Side-chain changes in a minibinder against a cAMP-binding protein

The target was a cAMP-binding protein from Pseudomonadota.

Target sequence: MNLIELFRHETDVAAIPAGQAVFRAGEPGNVMYVLISGTADVMVGDVVVERAEPGALLGEMALVEHAPRTATVTAVRDCVLVPIDAARFHFLVQQTPYFATHVMKVMAERLRKMDLRLLEAQAKKPG

Starting binder sequence: MSKKEIRALMKKVLAELEKAIERVEKALAKVSKSSSNKGLRAHAKEQLEFAREMKKYISKLLQ

Backbone model:
């Protein structure tokens, strides 16, 4: 079972047209999102630091003790997302082992991509 | 899958997450703190913070 299939019957979805923000840096936030379809850019300032594809987690820091959005997430293609608040996240992790393993796999993959981005930044010399 | 198989899978994936955390921590330490890297460094720190919290939370569930 993958994460998109887990939410196949979900009716509480956000539909964000291409070019529009899912959320903006500095906004208060109390939900994370699972990207079901589309693609989005994660931006800090003017820099795209990650491209999100279906299965990605977005805004997950709202579920830790720190609430303000640190990045702007902008839809590149029309996006459908499932909002998940803290209570639902903890319930899913505890009651749905496939959700927990998927979250960890997604995080591990995101970190592997970040490792590559950081290596690229090391190779760059400031002008 | 059985409960034992699920726990084994969770432990395996948790170990993979830990390795990824360690790699990013090492790479981040080598990236300069210049203004051009500020956003990337901030985003990396955010990803690490959440991943560490997930590792801690899942480890407690497996005890």
């Amino acid at each position: 079972m993958n994460l998109i299939e887990l939410f196949r019957h979900e009716t509480d979805v956000a539909a964000i047209p291409a070019g529009q923000a899912v959320f903006r840096a500095g906004e208060p936030g109390n939900v994370m999102y699972v990207l079901i379809s589309g693609t989005a850019d994660v931006m800090v300032g003017d820099v795209v630091v990650e491209r999100a594809e279906p299965g990605a987690l977005l805004g997950e820091m709202a579920l830790v003790e720190h609430a303000p959005r640190t990045a702007t997430v902008t839809a590149v293609r029309d996006c459908v997302l499932v909002p998940i608040d803290a209570a639902r996240f903890h319930f899913l992790v505890q009651q749905t082992p496939y959700f927990a393993t998927h979250v960890m796999k997604v995080m591990a993959e995101r970190l592997r991509k970040m490792d590559l981005r950081l290596l690229e930044a090391q190779a760059k010399k400031p002008g | 899958m059985s409960k034992k198989e699920i726990r084994a899978l969770m432990k395996k994936v948790l170990a993979e997450l830990e390795k990824a955390i360690e790699r990013v921590e090492k790479a981040l330490a080598k990236v300069s703190k210049s203004s051009s890297n500020k956003g990337l460094r901030a985003h990396a720190k955010e990803q690490l913070e959440f991943a560490r919290e997930m590792k801690k939370y899942i480890s407690k569930l497996l005890q």

All structures were computer models, and the effects on binding were predicted from their interfaces rather than measured.

1. Changing binder Met10 to Leu and Tyr57 to Met was predicted to stabilize the complex relative to the starting design. On the first helix, Leu10 lay against target Thr101 just as methionine had. On the second, Met57 gave up the tyrosine's hydrogen bond to target Gln94, kept Val93 and added Phe89 and His90. A flexible nonpolar chain may have fitted that patch better, though the two changes were not separated. This design became the reference, the one that subsequent changes were made on and compared with.

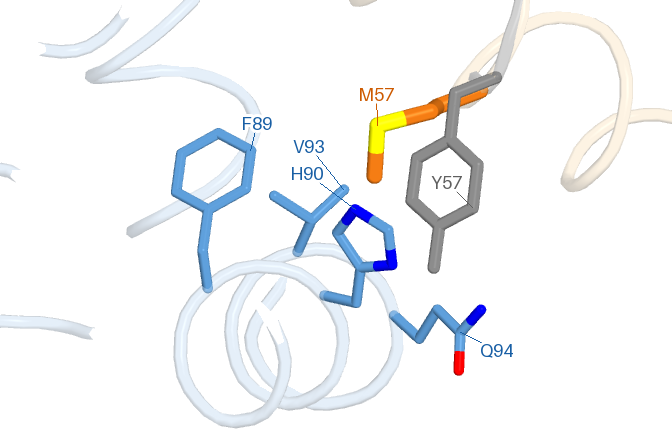
Binder Tyr57 to Met, with the old side chain in gray, the new one in orange, and target Phe89, His90, Val93 and Gln94 in blue. In every panel, a dashed line is a polar contact in that particular model; a bond that most other predictions lack is treated as absent in the text.

2. With Leu17 to Glu, Ala27 to Tyr and Leu28 to Tyr, the binder ranked far lower than the reference. Leu17 had rested on target Met104, Met107 and Ala108. Glutamate found a hydrogen bond to the Ala108 backbone, but that probably did not repay the cost of burying a charge there. Further along the first helix, Tyr27 spread over target Asp115, Leu118 and Leu119, while Tyr28 nearly lost contact with Leu118.

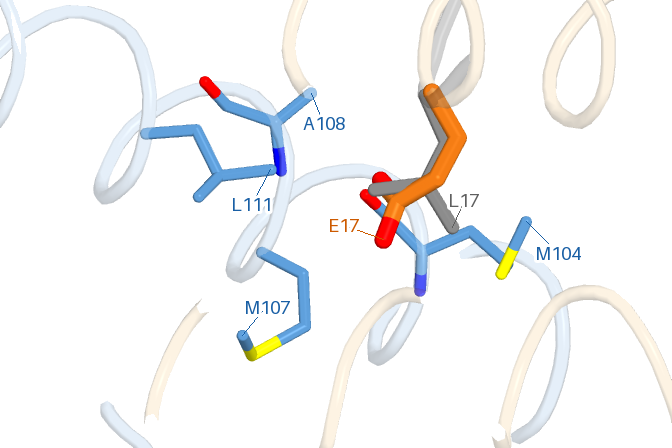
Binder Leu17 to Glu beside target Met104, Met107, Ala108 and Leu111.

3. Ala27 to Ser, Glu46 to Val and Phe50 to Ile were together predicted to be damaging. Ser27 gained hydrogen bonds to target Asp115 and, through its backbone, Gln122, whereas Val46 could not keep the one to Thr70. Ile50 touched target Glu60, Met61 and Met107 but no longer reached Val64, Phe89 or Val103, suggesting that it underfilled the space the ring had occupied.

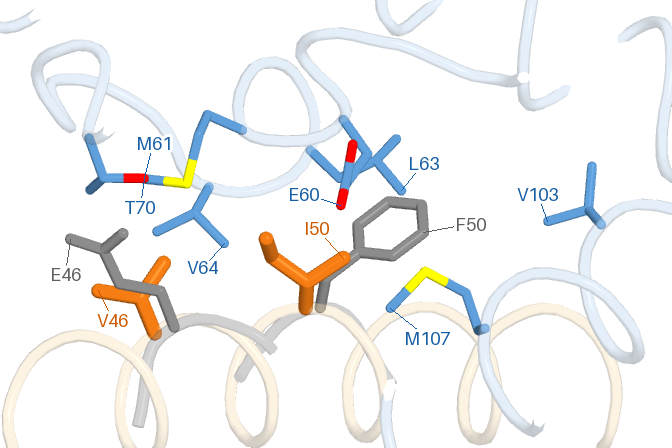
Binder Phe50 to Ile and Glu46 to Val, with target Glu60, Met61, Val64, Thr70, Val103 and Met107.

4. A binder carrying Leu17 to Ile and Met54 to Arg was predicted to bind much more weakly. Ile17 retained the leucine's partners and added target Leu111. Met54, on the second helix, had nestled among target Phe89, Val93, Ala100, Val103 and Met104, but arginine met only Phe89 and Met107. Putting a charge into that hydrophobic pocket seemed the likelier cause.

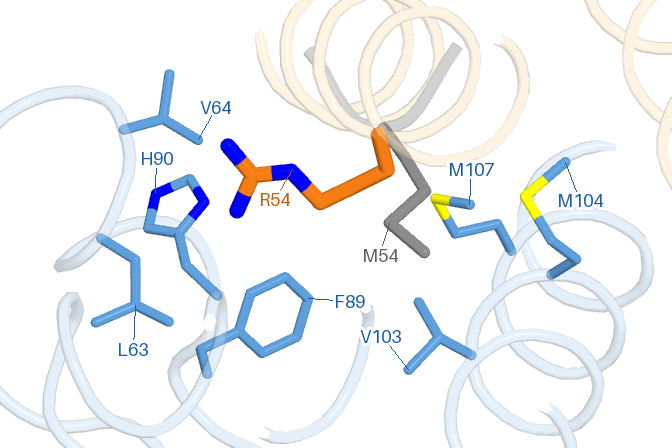
Binder Met54 to Arg among target Leu63, Val64, Phe89, Val103, Met104 and Met107.

5. Val13 to Asp and Glu46 to Asp were predicted to be tolerated, with the ranking about level, and the reference was kept. Asp13 lost target Thr101 but stayed against Met104 and Lys105, where the nearby positive charge may have made an acid acceptable. Asp46 came close to the like charge of target Glu65, yet preserved both the contact with Met61 and the hydrogen bond to Thr70.

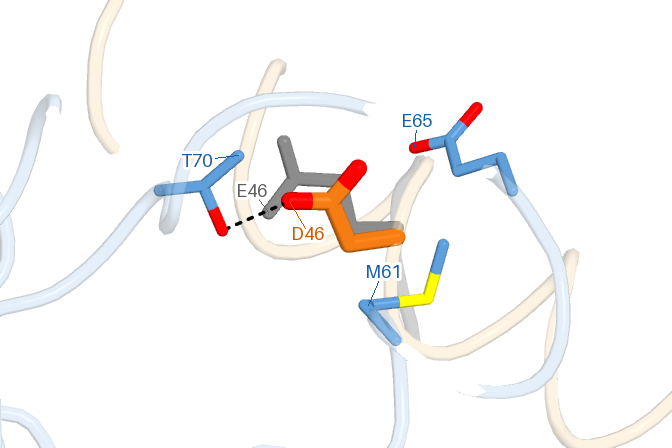
Binder Glu46 to Asp near target Met61, Glu65 and Thr70.

6. The combination of Glu16 to Ile, Leu40 to Ser and Met54 to Ser was predicted to destabilize the complex severely. Position 16 was peripheral with either side chain. Leu40, however, had covered target Met114, Arg117 and Leu118, and serine only grazed Leu118 and Ala121. Ser54 likewise hardly reached target Phe89 and Val103. Stripping nonpolar bulk from two sites on the second helix probably outweighed the new hydrogen bonds from binder Gln47 to target Glu60 and Arg110.

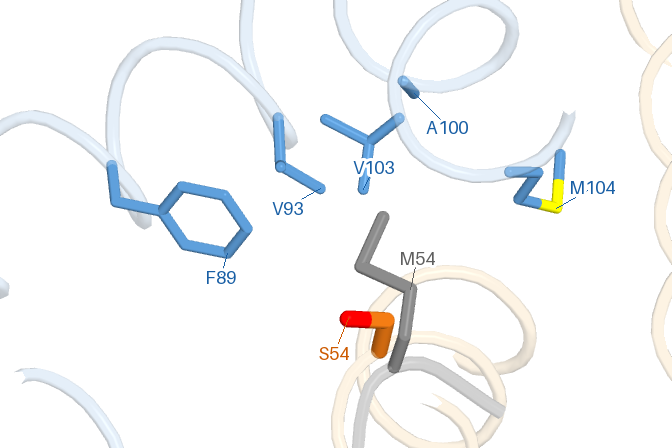
Binder Met54 to Ser with target Phe89, Val93, Ala100, Val103 and Met104.

7. After Leu10 to Arg, Arg23 to Ile and Leu48 to Tyr, the design ranked lower. Arg10 exchanged the leucine's steady contact with target Thr101 for glancing ones with Pro97, Thr101 and Met104. Ile23 settled against target Asp115, offering that acid a nonpolar group in place of a positive one, and position 48 stayed at the fringe of target Leu111. Either of the first two changes could have been responsible.

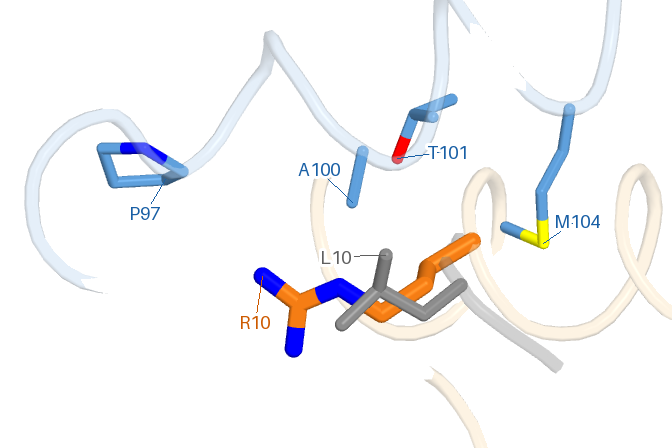
Binder Leu10 to Arg next to target Pro97, Ala100, Thr101 and Met104.

8. Leu14 to Lys with Phe50 to Tyr gave a binder predicted to bind more weakly. Lys14 largely withdrew from target Met104. Tyr50 kept target Val64 and Met107 and picked up Met61, but lost Glu60, Phe89 and Val103, while binder Met57 came away from target His90 and Val93. The added hydroxyl may have displaced the ring, although the lysine could also have accounted for the result.

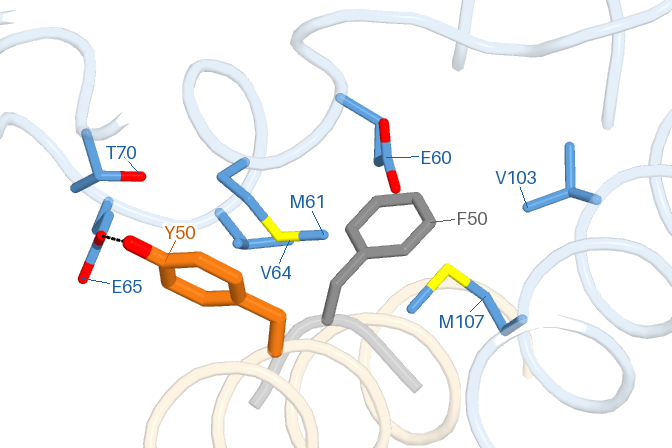
Binder Phe50 to Tyr amid target Glu60, Met61, Val64, Val103 and Met107.

9. Ala27 to Thr and Ser34 to Met left the ranking essentially unchanged and were not carried forward. Where alanine had touched only target Leu118, threonine added Leu119 and a hydrogen bond to Asp115. In the binder's loop, Met34 leaned on target Lys125 and Ser32 formed hydrogen bonds to Gln122. Losses nearby, including binder Val24 against target Met114, may have offset these gains.

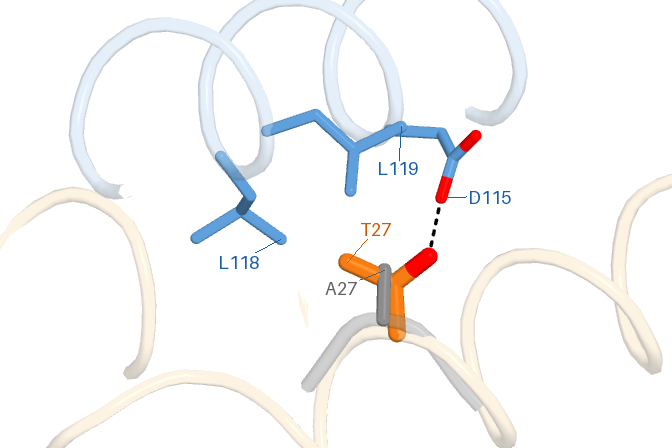
Binder Ala27 to Thr facing target Asp115, Leu118 and Leu119.

10. With His43 to Phe and Glu46 to Asp, the design ranked about the same, so the reference stood. Histidine had contacted target Val44 and Met114, and the phenyl ring extended this to Val42, Val49 and Ala71. Asp46 again held the hydrogen bond to target Thr70. There was evidently room for a larger ring beside the target's strands, but the extra nonpolar contact brought no clear predicted benefit in this pairing.

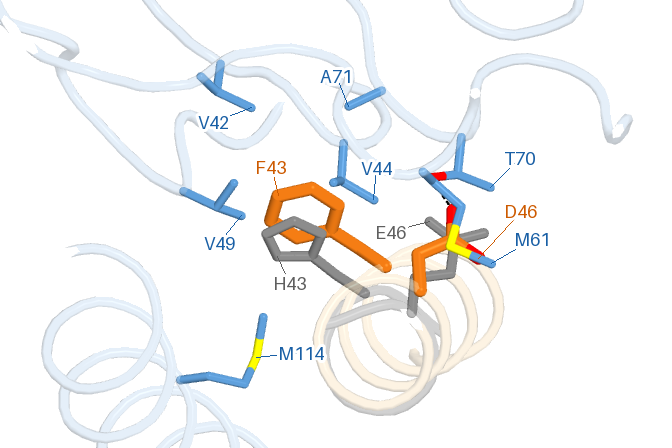
Binder His43 to Phe and Glu46 to Asp, with target Val42, Val44, Val49, Met61, Thr70, Ala71 and Met114.

11. Glu16 to Asp, Leu48 to Val and Leu61 to Tyr were predicted to destabilize the complex. Positions 16 and 48 had little contact before or after, and Tyr61, near the binder's C terminus, sat on target Val93 and Gln94 as leucine had. A few contacts slipped elsewhere, among them binder Met54 with target Val93, but nothing at the changed positions clearly explained the drop.

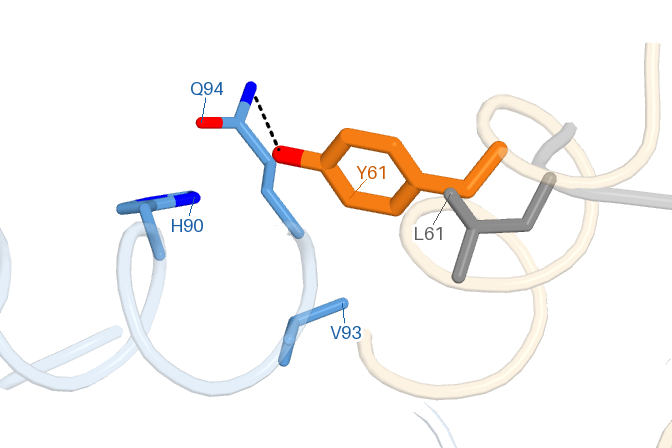
Binder Leu61 to Tyr alongside target His90, Val93 and Gln94.

12. Introducing Leu17 to Tyr, Leu40 to Glu and Phe50 to Lys was predicted to be highly damaging. Tyr17 traded target Met104 for Leu111, and Glu40 lost Met114 and merely brushed Arg117, Leu118 and Ala121. Lys50 abandoned all the phenylalanine's partners and lay only on target Met61. Two hydrophobic anchors had become charged at once, which plausibly explained the size of the effect.

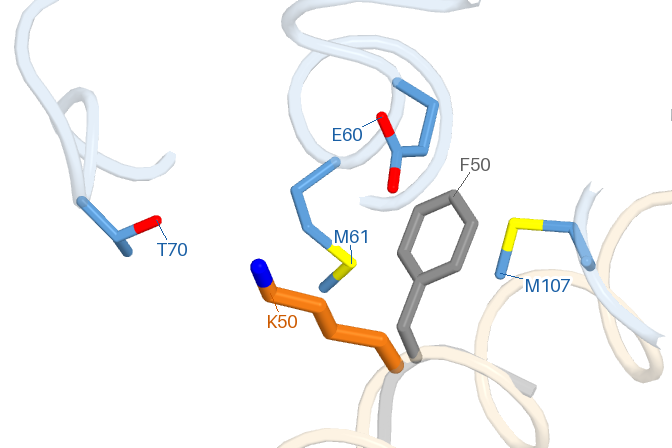
Binder Phe50 to Lys, with the old binder superimposed on the new pose, near target Glu60, Met61, Thr70 and Met107.

13. Introducing Ala27 to Val, His43 to Tyr and Gln47 to Ser was predicted to be advantageous. Tyr43 covered target Val42, Val44, Val49 and Met114, as phenylalanine had, and also made hydrogen bonds to Glu50 and Arg110. Ser47 replaced the glutamine's packing against target Arg110 and Met114 with a hydrogen bond to Arg110. Val27 reached target Asp115 and Leu119 in addition to Leu118, and binder Ser32 bonded to target Gln122. Since similar contacts around position 27 had brought no net gain in trial 9, the polar network at 43 and 47 was the more attractive explanation, though it was not isolated. All three changes were carried into the new reference.

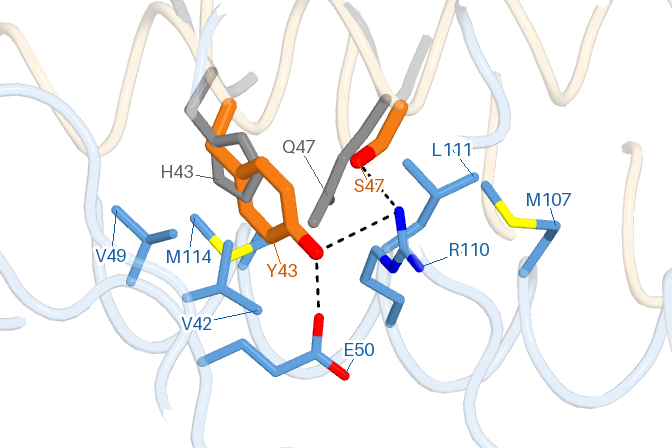
Binder His43 to Tyr and Gln47 to Ser, with target Val42, Val49, Glu50, Arg110 and Met114.

14. Ser36 to Gly, Ala44 to Leu and Lys45 to Arg were predicted to be roughly neutral and were not retained. Neither loop position 36 nor helical position 45 engaged the target consistently. Leu44 added target Leu111 to the alanine's contact with Met114. Meanwhile target Leu118 swapped binder Val27 and Leu40 for Asn37 and Arg41, so the packing appeared to have been mostly redistributed.

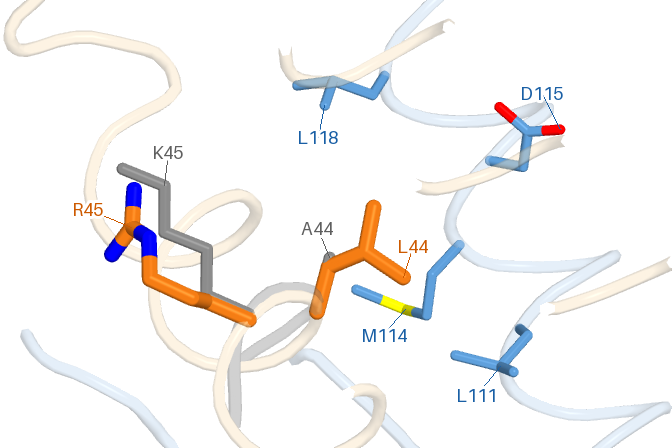
Binder Ala44 to Leu and Lys45 to Arg, shown with target Leu111, Met114, Asp115 and Leu118.

15. Tyr43 to Val together with Phe50 to Trp ranked far below the reference. Valine still touched target Val44, Val49 and Met114, but lost Val42 and the hydrogen bonds to Glu50 and Arg110. Trp50 kept most of the phenylalanine's neighbors, exchanging target Val103 for Met61, and binder Ser32 let go of target Gln122. The result was consistent with an important role for the tyrosine hydroxyl, though the bulkier indole may have contributed.

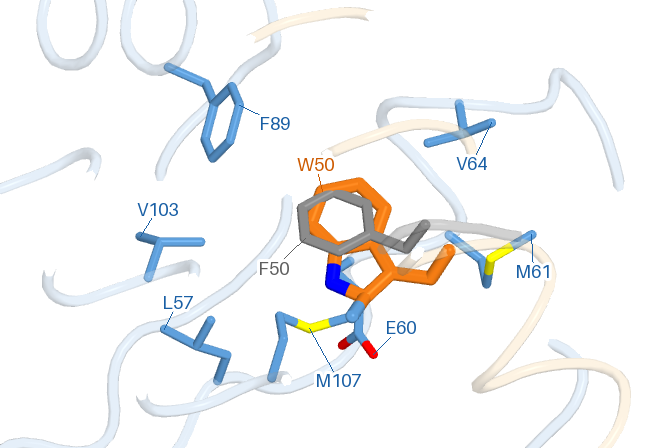
Binder Phe50 to Trp among target Glu60, Met61, Val64, Phe89, Val103 and Met107.

16. Glu49 to Ala and Met57 to Leu were predicted to be tolerated without a clear gain, leaving the reference in place. Ala49 stayed on target Met61 and removed a negative charge from beside Glu65. Leu57 held target His90 but lost Phe89. Relief of repulsion and loss of packing may have cancelled, or both may have mattered little.

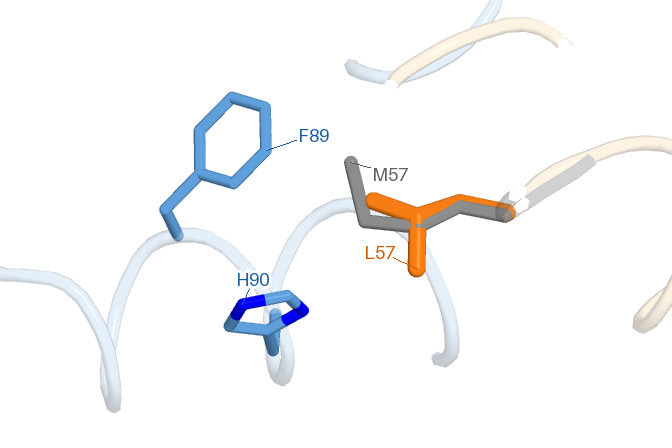
Binder Met57 to Leu beside target Phe89 and His90.

The best design overall came from trial 13 and ranked far higher than the start, with a confidently predicted interface. It carried Met10 to Leu, Ala27 to Val, His43 to Tyr, Gln47 to Ser and Tyr57 to Met.

Final binder sequence: MSKKEIRALLKKVLAELEKAIERVEKVLAKVSKSSSNKGLRAYAKESLEFAREMKKMISKLLQ

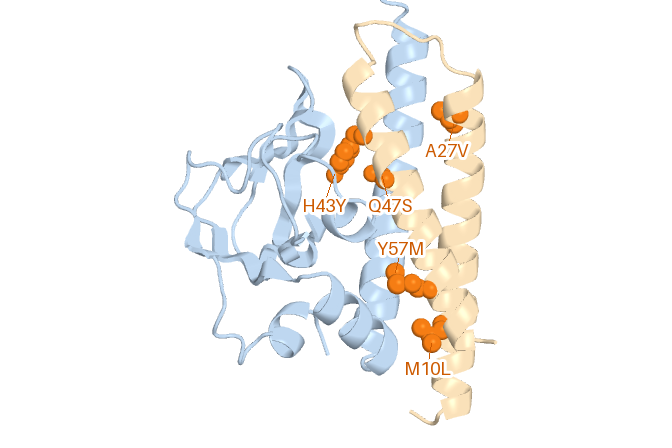
The whole final complex, with the target in pale blue, the binder in pale orange and the side chains that differ from the start as orange spheres.

Taken together, the predictions favored a continuous hydrophobic face across both binder helices. On the first, Leu14, Leu17, Ala20, Val24, Val27 and Leu28 followed the target helix from Met104 to Leu119. On the second, the preferred residues were leucine at 40 against target Met114 and Leu118, a plain phenyl ring at 50 among Val64, Phe89, Val103 and Met107, and a long, flexible nonpolar chain at 54 between Phe89 and Met104. Methionine or leucine served at 57. Polar groups were favored where they had partners: tyrosine at 43 for target Glu50 and Arg110, serine at 47 for Arg110, and either acid at 46 for Thr70.

The predictions argued against charges at binder positions 17, 40, 50 and 54, against shrinking 40, 43 or 54, and against replacing Phe50, even with another aromatic residue. Each of these lessons was inferred from changes made in combination. Positions 13, 34, 36, 44, 45 and 49 appeared more forgiving, and added contact alone did not reliably raise a design's rank.